Nanobody variants against a DUF302 domain-containing protein

The starting design is a 112-residue nanobody, modelled against a mainly helical surface and adjoining strand of a DUF302 domain-containing protein from a Gammaproteobacteria bacterium.

Target sequence: MLVAACLSACAPARGHVQTPIIHAETRTKTFENVVFDLEFAITQRNFRITGRNDIGRGIRARGVKDFPQAMIIHFCNLTLAQEALELDPLFITHMPCRVAVYDHGERVTVTTTSLPEDSDEPRVNAFSRKLNIMLRRILNFAVQ

Starting nanobody: EVQLVESGGGLVQAGGSLRLSCVASGITLKGNLLAWYRQPPGNERDWVATISDYGTMYADSVKGRFTVSRDNAKNTLYLQMNSLEPEDTATYYCWDNDNDIWGQGTLVTVSS

Co-folded model of the target and the binder:
């Protein structure tokens, strides 16, 4: 059937995730409370918030008044950044760390991409694993 | 040129109150994550309170006694300190996370 072939060619299926995502969600906290707890957790782990992209506000300002709340928070720790870049300069493509917050109505999600842990260099993988653990703890705090 | 300046510290009796101010110049506090820290004599800086557009949080030792607030029009961060205890004696610093800038501090001394 042409519809089935088109769907198979056009849509990713569960289990085709090429970039792992760290995900947390809540059905009981507001978007605002999640953003606050996320930013607090970021700062308590010695990161500095370097920027915010309030995507939802931008879209609503263009006339889509009911668009959900959506924000990306950017953050950095220059000591960790130096460590990463000394291990592999290509880490710069993952900088700064960023976490997305989205209000689905019935739940609020907090997501980020994880650093790959499957390179050929064990020290790079160990650093990525360390940072991914920190990111998971930050996201989990924001939703708890 | 760019600075945070704390004021309002001083000597106060236990059970008393003080209000600290932190005035920013050369930067805008609106939208930023801001915090108060304190450094007791001979000790490391301890976190006291955090405020952003989305809420506030307090260290357990000050919860219910201290209130952080800000006035964006005056570009000023405040800390209202009530029911002060001798253990609150410290130099208090304001911090703007987004710009990574600290004030010079204001001393609070709480006497028995």
């Amino acid at each position: 059937m042409l519809v089935a072939a088109c769907l198979s060619a056009c849509a990713p299926a569960r289990g085709h995730v090429q970039t792992p995502i760290i995900h947390a969600e809540t059905r009981t906290k507001t978007f605002e409370n999640v953003v606050f707890d996320l930013e607090f957790a970021i700062t308590q782990r010695n990161f500095r918030i370097t920027g915010r992209n309030d995507i939802g506000r931008g879209i609503r300002a263009r006339g889509v008044k009911d668009f959900p709340q959506a924000m990306i928070i950017h953050f950095c720790n220059l000591t960790l950044a130096q460590e990463a870049l000394e291990l592999d300069p290509l880490f710069i493509t993952h900088m700064p760390c960023r976490v997305a917050v989205y209000d689905h109505g019935e739940r609020v999600t907090v997501t980020t991409t994880s650093l790959p842990e499957d390179s050929d260099e064990p020290r790079v993988n160990a650093f990525s694993r360390k940072l991914n653990i920190m990111l998971r703890r930050i996201l989990n705090f924001a939703v708890q | 040129e760019v600075q945070l300046v704390e004021s309002g510290g001083g000597l106060v009796q236990a059970g008393g109150s003080l209000r600290l101010s932190c005035v920013a110049s050369g930067i805008t506090l609106k939208g930023n994550l801001l915090a108060w820290y304190r450094q007791p004599p001979g000790n490391e800086r301890d976190w006291v309170a955090t405020i952003s557009d989305y809420g506030t949080m307090y260290a357990d030792s000050v919860k219910g006694r201290f209130t952080v607030s800000r006035d964006n029009a005056k570009n000023t961060l405040y800390l209202q300190m009530n029911s002060l205890e001798p253990e609150d004696t410290a130099t208090y610093y304001c911090w703007d996370n987004d710009n990574d800038i600290w004030g010079q501090g204001t001393l609070v001394t709480v006497s028995s």

Residues are numbered sequentially along each chain, not by an antibody scheme. The nanobody's CDR2 and framework residue W47 cover a target helix bearing F36 and F40. CDR1 lies near the target's E39, T43 and R52, and CDR3 runs beside the strand containing R48 and I49. All structures and binding outcomes here are computed predictions, not assay measurements. Each round modifies the incumbent, the best design so far, and is compared with it.

Round 1. The change is G to K at position 55, a CDR2 site where glycine only grazes target F36. Predicted affinity is far lower, and the starting design stays. No reliable binding pose emerges. The loop may need a backbone conformation that favors glycine, or may lack room for a side chain.

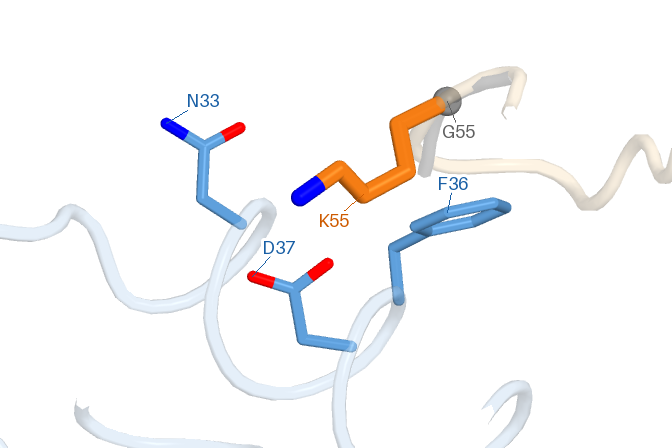
G to K at 55, laid onto the earlier pose near target N33, F36 and D37, with the old side chain gray, the new one orange and target residues blue. Only one of the repeated predictions is pictured each time, with dashes for its possible hydrogen bonds; the description keeps to bonds found in a majority of the models.

Round 2. Two changes come together: Y to W at position 54 in CDR2 and D to Q at position 100 in CDR3. Y54 rests against target E32, V35, F36 and M71, and D100 against target R48. The variant ranks far better and becomes the incumbent. W54 keeps the tyrosine's partners and adds target F31, while Q100 stays against R48. The nanobody's W95 loses contact with target T43. The larger indole plausibly fills this mostly hydrophobic patch more completely, but neither change can be credited alone.

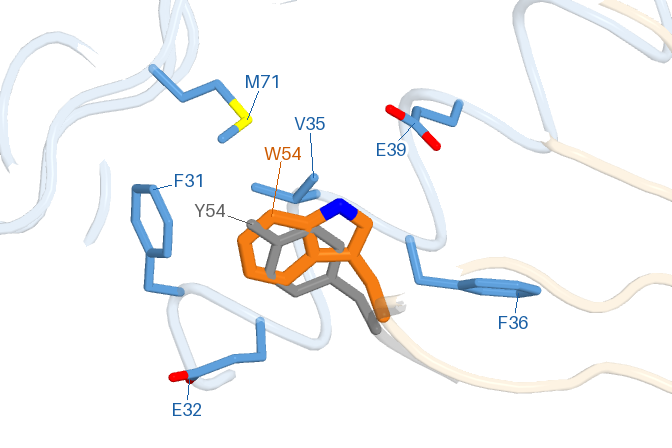
Y to W at 54, with target F31, E32, V35, F36, E39 and M71.

Round 3. This variant combines L to D at position 33 in CDR1 with T to L at position 56 in CDR2. L33 sits against target E39, T43 and I49, whereas T56 just brushes target F36. The pair is predicted to destabilize the complex greatly and is dropped. The nanobody adopts a different pose, with D33 forming a salt bridge to target R137 and L56 making no consistent contact. A carboxylate beside target E39 may disfavor the original pose, though the two effects are not separated.

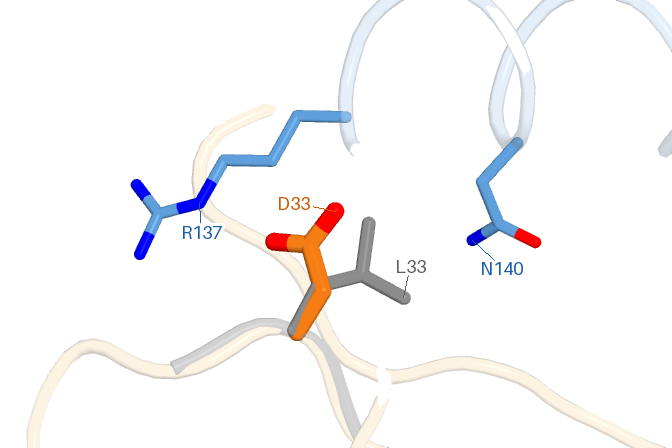
L to D at 33 near target R137 and N140, with the old binder laid onto the new pose.

Round 4. In CDR1, N to D at position 32 replaces an amide in marginal contact with target R52. The design ranks far worse, leaving the incumbent in place. Although an acid near arginine looks complementary, the model finds no dependable pose. The asparagine's slight contact does not explain the loss; it may instead help shape its own loop.

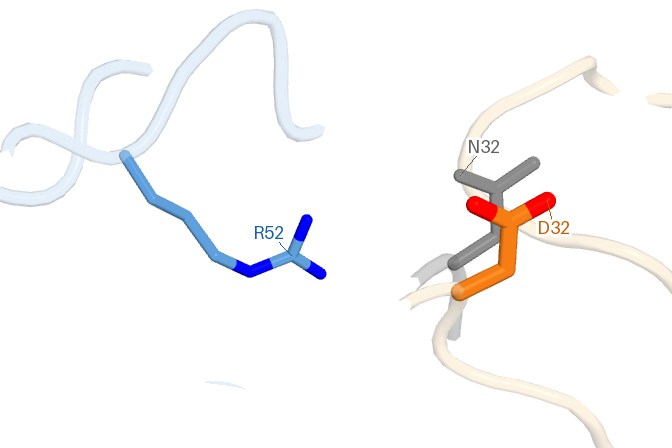
N to D at 32, beside target R52.

Round 5. The change is S to N at position 52, where the CDR2 serine lies against target F36. Predicted affinity is lower, and serine is retained. N52 still touches F36 and adds a hydrogen bond to target E39. That bond may not repay the cost of fitting and desolvating a larger polar group beside the aromatic ring.

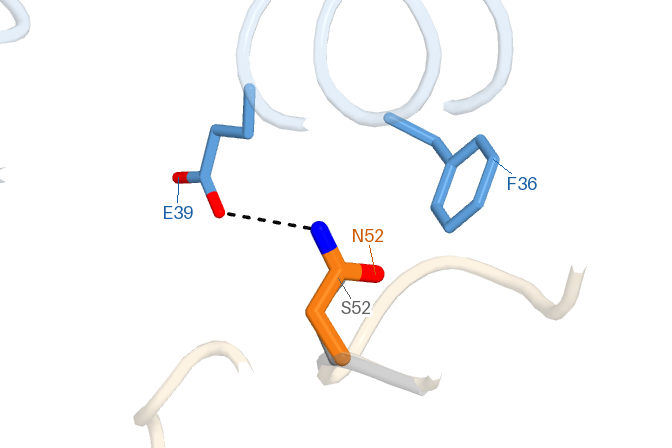
S to N at 52, with target F36 and E39.

Round 6. G to N at position 55 again replaces the glycine at the edge of target F36. The change is predicted to destabilize the complex severely and is not kept. No pose is assigned with confidence. Asparagine often substitutes for glycine in turns, so the result suggests a need for minimal bulk or a particularly demanding backbone geometry.

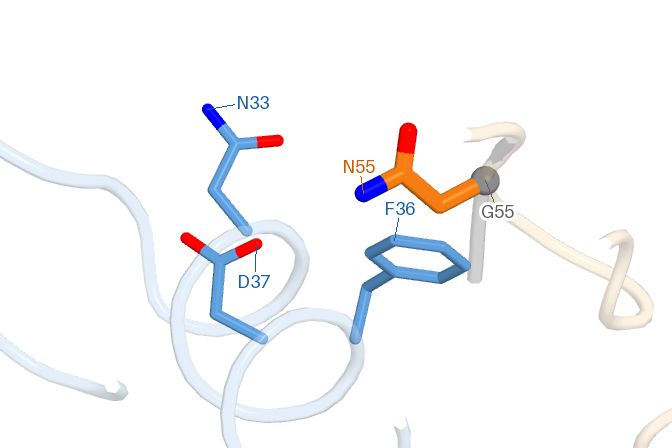
G to N at 55, laid onto the earlier pose near target N33, F36 and D37.

Round 7. L to P at position 33 replaces the leucine that meets target E39, T43 and I49. This variant ranks far worse, so leucine stays. Its placement on the target is uncertain. Proline has less reach, lacks a backbone NH and restricts the chain, any of which could disturb the end of CDR1.

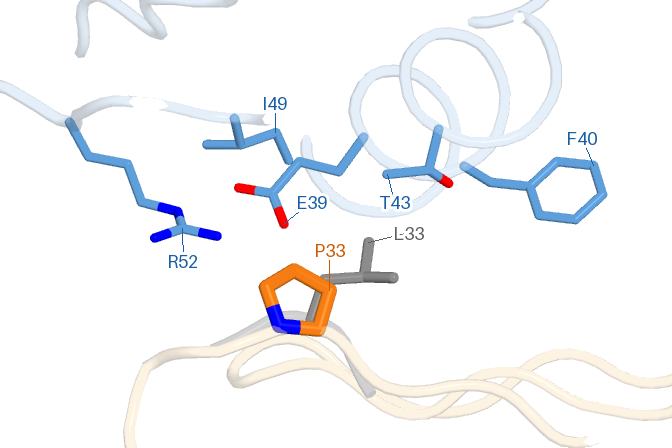
L to P at 33, with target E39, F40, T43, I49 and R52.

Round 8. In CDR2, M to K at position 57 alters a side chain lying across target F36 and F40. Predicted affinity is higher, and the variant becomes the incumbent. K57 touches the same rings. Its methylene chain probably preserves methionine's packing, while its charge may suit the aromatic faces or the nearby target D37, although no salt bridge is seen.

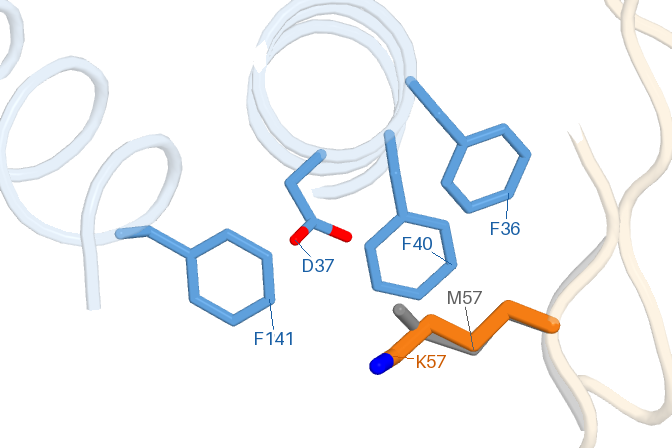
M to K at 57, with target F36, D37, F40 and F141.

Round 9. L to T at position 33 is paired with K to R at position 57. The leucine contacts target E39, T43 and I49, and the lysine target F36 and F40. The combination ranks worse and is set aside. T33 hydrogen-bonds to target E39 and R52 and still touches T43, but loses I49. R57 keeps both rings and gains a salt bridge to target D37. The new polar bonds may not cover their desolvation cost, but either change could be responsible.

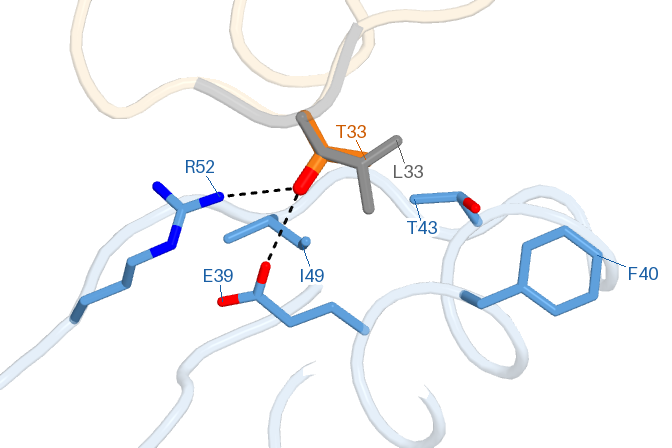
L to T at 33, with target E39, F40, T43, I49 and R52.

Round 10. The change is K to I at position 57, where lysine spans target F36 and F40. Predicted affinity is much lower, and lysine stays. I57 touches both rings too, so the contacts alone do not explain the drop. Loss of charge may contribute, and since uncharged methionine served in earlier designs, isoleucine's shorter, branched shape may also matter.

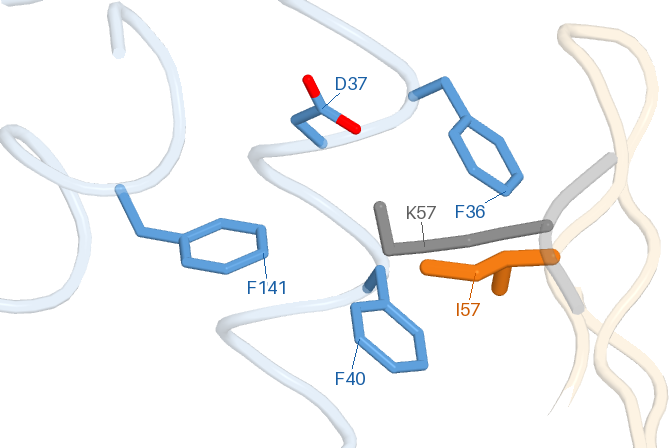
K to I at 57, with target F36, D37, F40 and F141.

Round 11. Adjacent CDR2 residues change together: W to M at position 54 and G to Y at position 55. W54 covers target F31, E32, V35, F36 and M71, while G55 scarcely reaches F36. The pair is predicted to destabilize the complex strongly and is discarded. No convincing pose is found. Losing the indole may hurt, but the earlier glycine replacements suggest that Y55 could account for the result by itself.

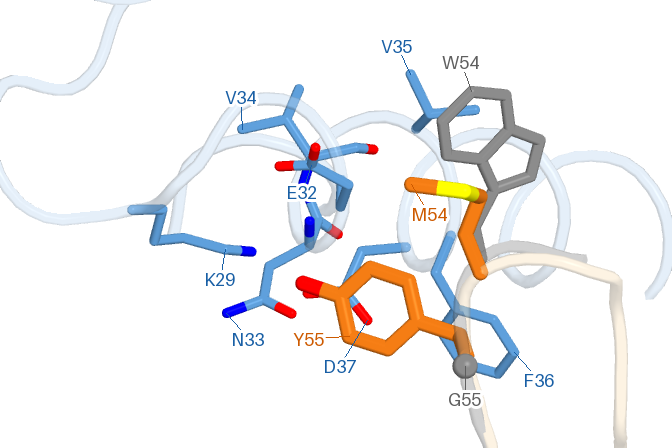
W to M at 54 and G to Y at 55, laid onto the earlier pose near target residues including E32, N33, V35 and F36.

Round 12. L to I at position 33 exchanges the leucine against target E39, T43 and I49 for its isomer. Predicted affinity is essentially unchanged, and the incumbent keeps leucine. I33 contacts E39 and T43 but not I49. An aliphatic group of this size appears sufficient, with the I49 contact dispensable.

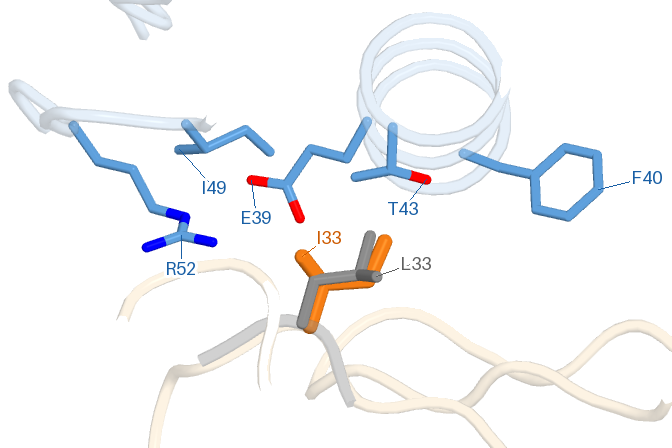
L to I at 33, with target E39, F40, T43, I49 and R52.

Round 13. This round makes K to Q at position 57 and D to T at position 98. K57 lies on target F36 and F40. D98, in CDR3, has a backbone hydrogen bond with target R48 and a salt bridge to target R52. The variant ranks far worse, and neither change is kept. Q57 touches only F36, and T98 retains the backbone bond without the salt bridge. Both losses are plausible causes, and their shares are unknown.

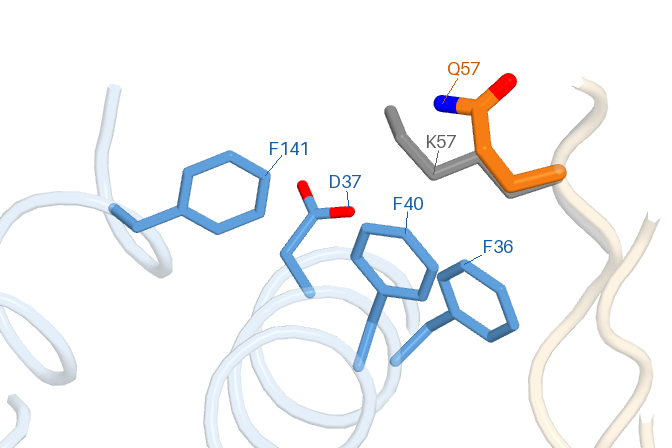
K to Q at 57, with target F36, D37, F40 and F141.

Round 14. G to E at position 31 in CDR1 accompanies T to W at position 50 in CDR2. G31 hydrogen-bonds through its backbone to target R52, and T50 sits against target F36 and F40. Predicted affinity is far lower, so the incumbent stands. The model cannot place this nanobody reliably. Tryptophan may overfill the space beside the rings, or glutamate may distort CDR1.

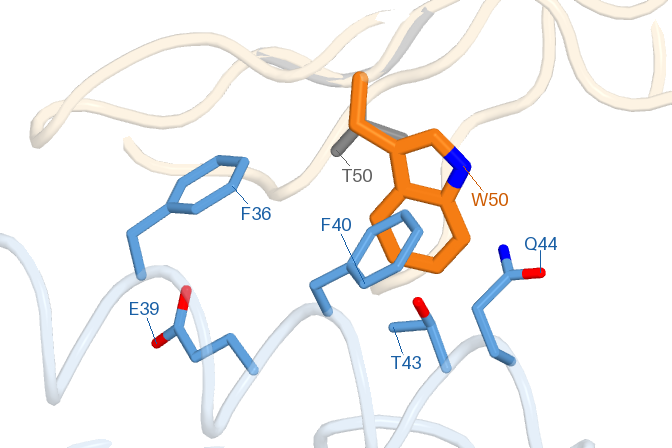
T to W at 50, laid onto the earlier pose near target F36, E39, F40, T43 and Q44.

Round 15. D to E at position 98 lengthens the acid that pairs with target R52 and shares a backbone hydrogen bond with target R48. The change is predicted to stabilize the complex and is carried forward. E98 keeps both interactions and also rests against target I49. The extra methylene likely adds packing while letting the carboxylate reach the arginine comfortably.

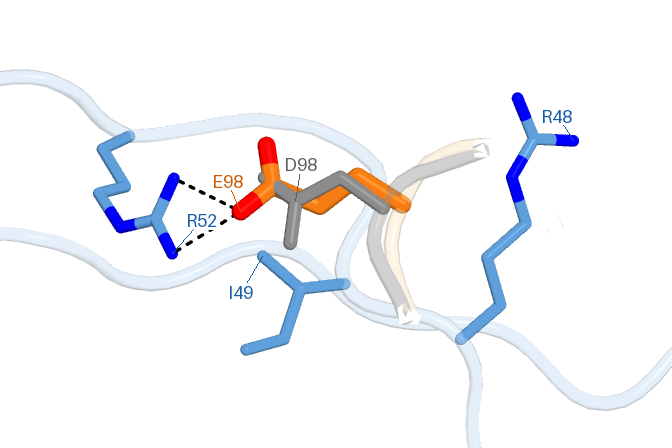
D to E at 98, with target R48, I49 and R52.

Round 16. K to R at position 57 is combined with Q to D at position 100. K57 contacts target F36 and F40, and Q100 lies against target R48. The design ranks worse and is not adopted. R57 again holds both rings and forms a salt bridge to target D37, while D100 makes only glancing contact with R48. Weaker packing at 100 could explain the decline, but arginine at 57 appears in both this round and round 9, and may itself be unfavorable.

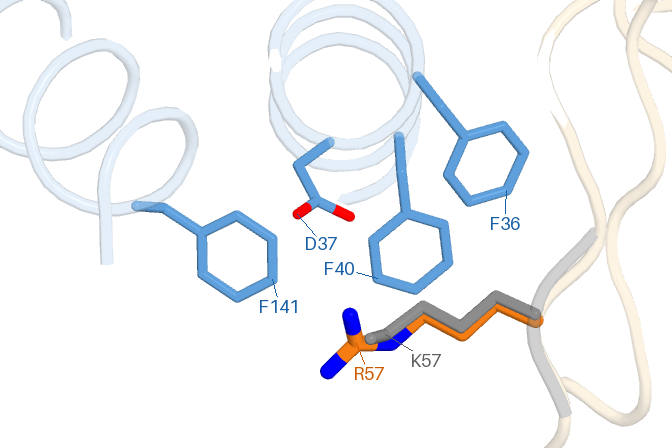
K to R at 57, with target F36, D37, F40 and F141.

Round 17. The change is T to V at position 56, which only skims target F36. The variant ranks about the same, and threonine is retained. V56 is equally peripheral. The two side chains have similar shapes, and the hydroxyl seems to contribute little.

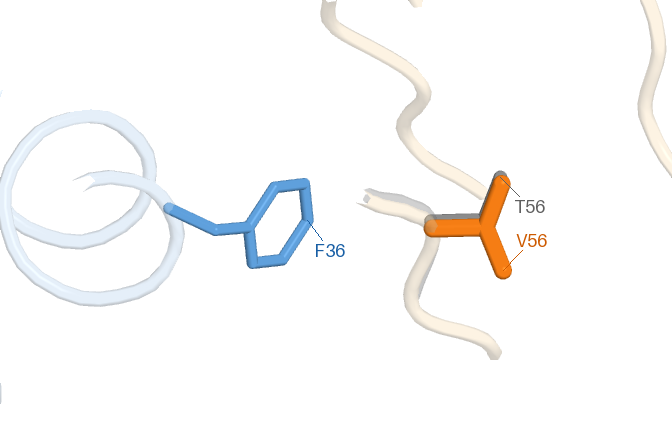
T to V at 56, beside target F36.

The best design is the incumbent from round 15, which ranks far better than the start and has a confidently predicted interface. It carries Y to W at position 54, M to K at position 57, D to E at position 98 and D to Q at position 100.

Final nanobody: EVQLVESGGGLVQAGGSLRLSCVASGITLKGNLLAWYRQPPGNERDWVATISDWGTKYADSVKGRFTVSRDNAKNTLYLQMNSLEPEDTATYYCWDNENQIWGQGTLVTVSS

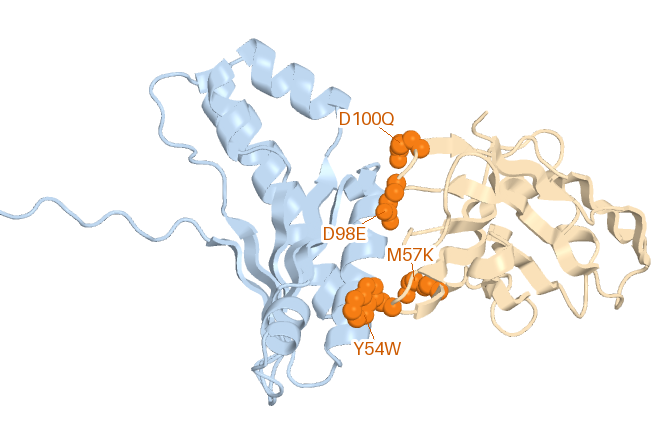
The final complex, with the target pale blue, the binder pale orange and side chains that differ from the start as orange spheres.

The predictions favor a binder that covers the target's exposed helical aromatics. Nanobody W54 occupies the patch around target F31, V35, F36 and M71, although its benefit is seen only together with Q100. Lysine is the best residue tried at 57, lying across target F36 and F40 with support from the nanobody's W47, T50 and a small serine at 52. Leucine or isoleucine suits position 33, against target E39 and T43.

Along the target's strand, the predictions favor glutamate at 98, which pairs with R52 and reaches I49. In the final model, nanobody Q100 rests on target R48, N97 hydrogen-bonds to the backbone of target F47 and I49, W95 touches target T43, and the G31 backbone binds target R52.

The predictions disfavor replacing the nanobody's G55, and weigh against aspartate at 32, proline at 33, asparagine at 52 and isoleucine at 57. Polar residues at 33, arginine or glutamine at 57, threonine at 98, glutamate at 31 and tryptophan at 50 are suspect, but appear only in paired changes. An added hydrogen bond or salt bridge does not by itself ensure higher predicted affinity; the favored changes preserve the replaced residue's contacts and sometimes extend its packing.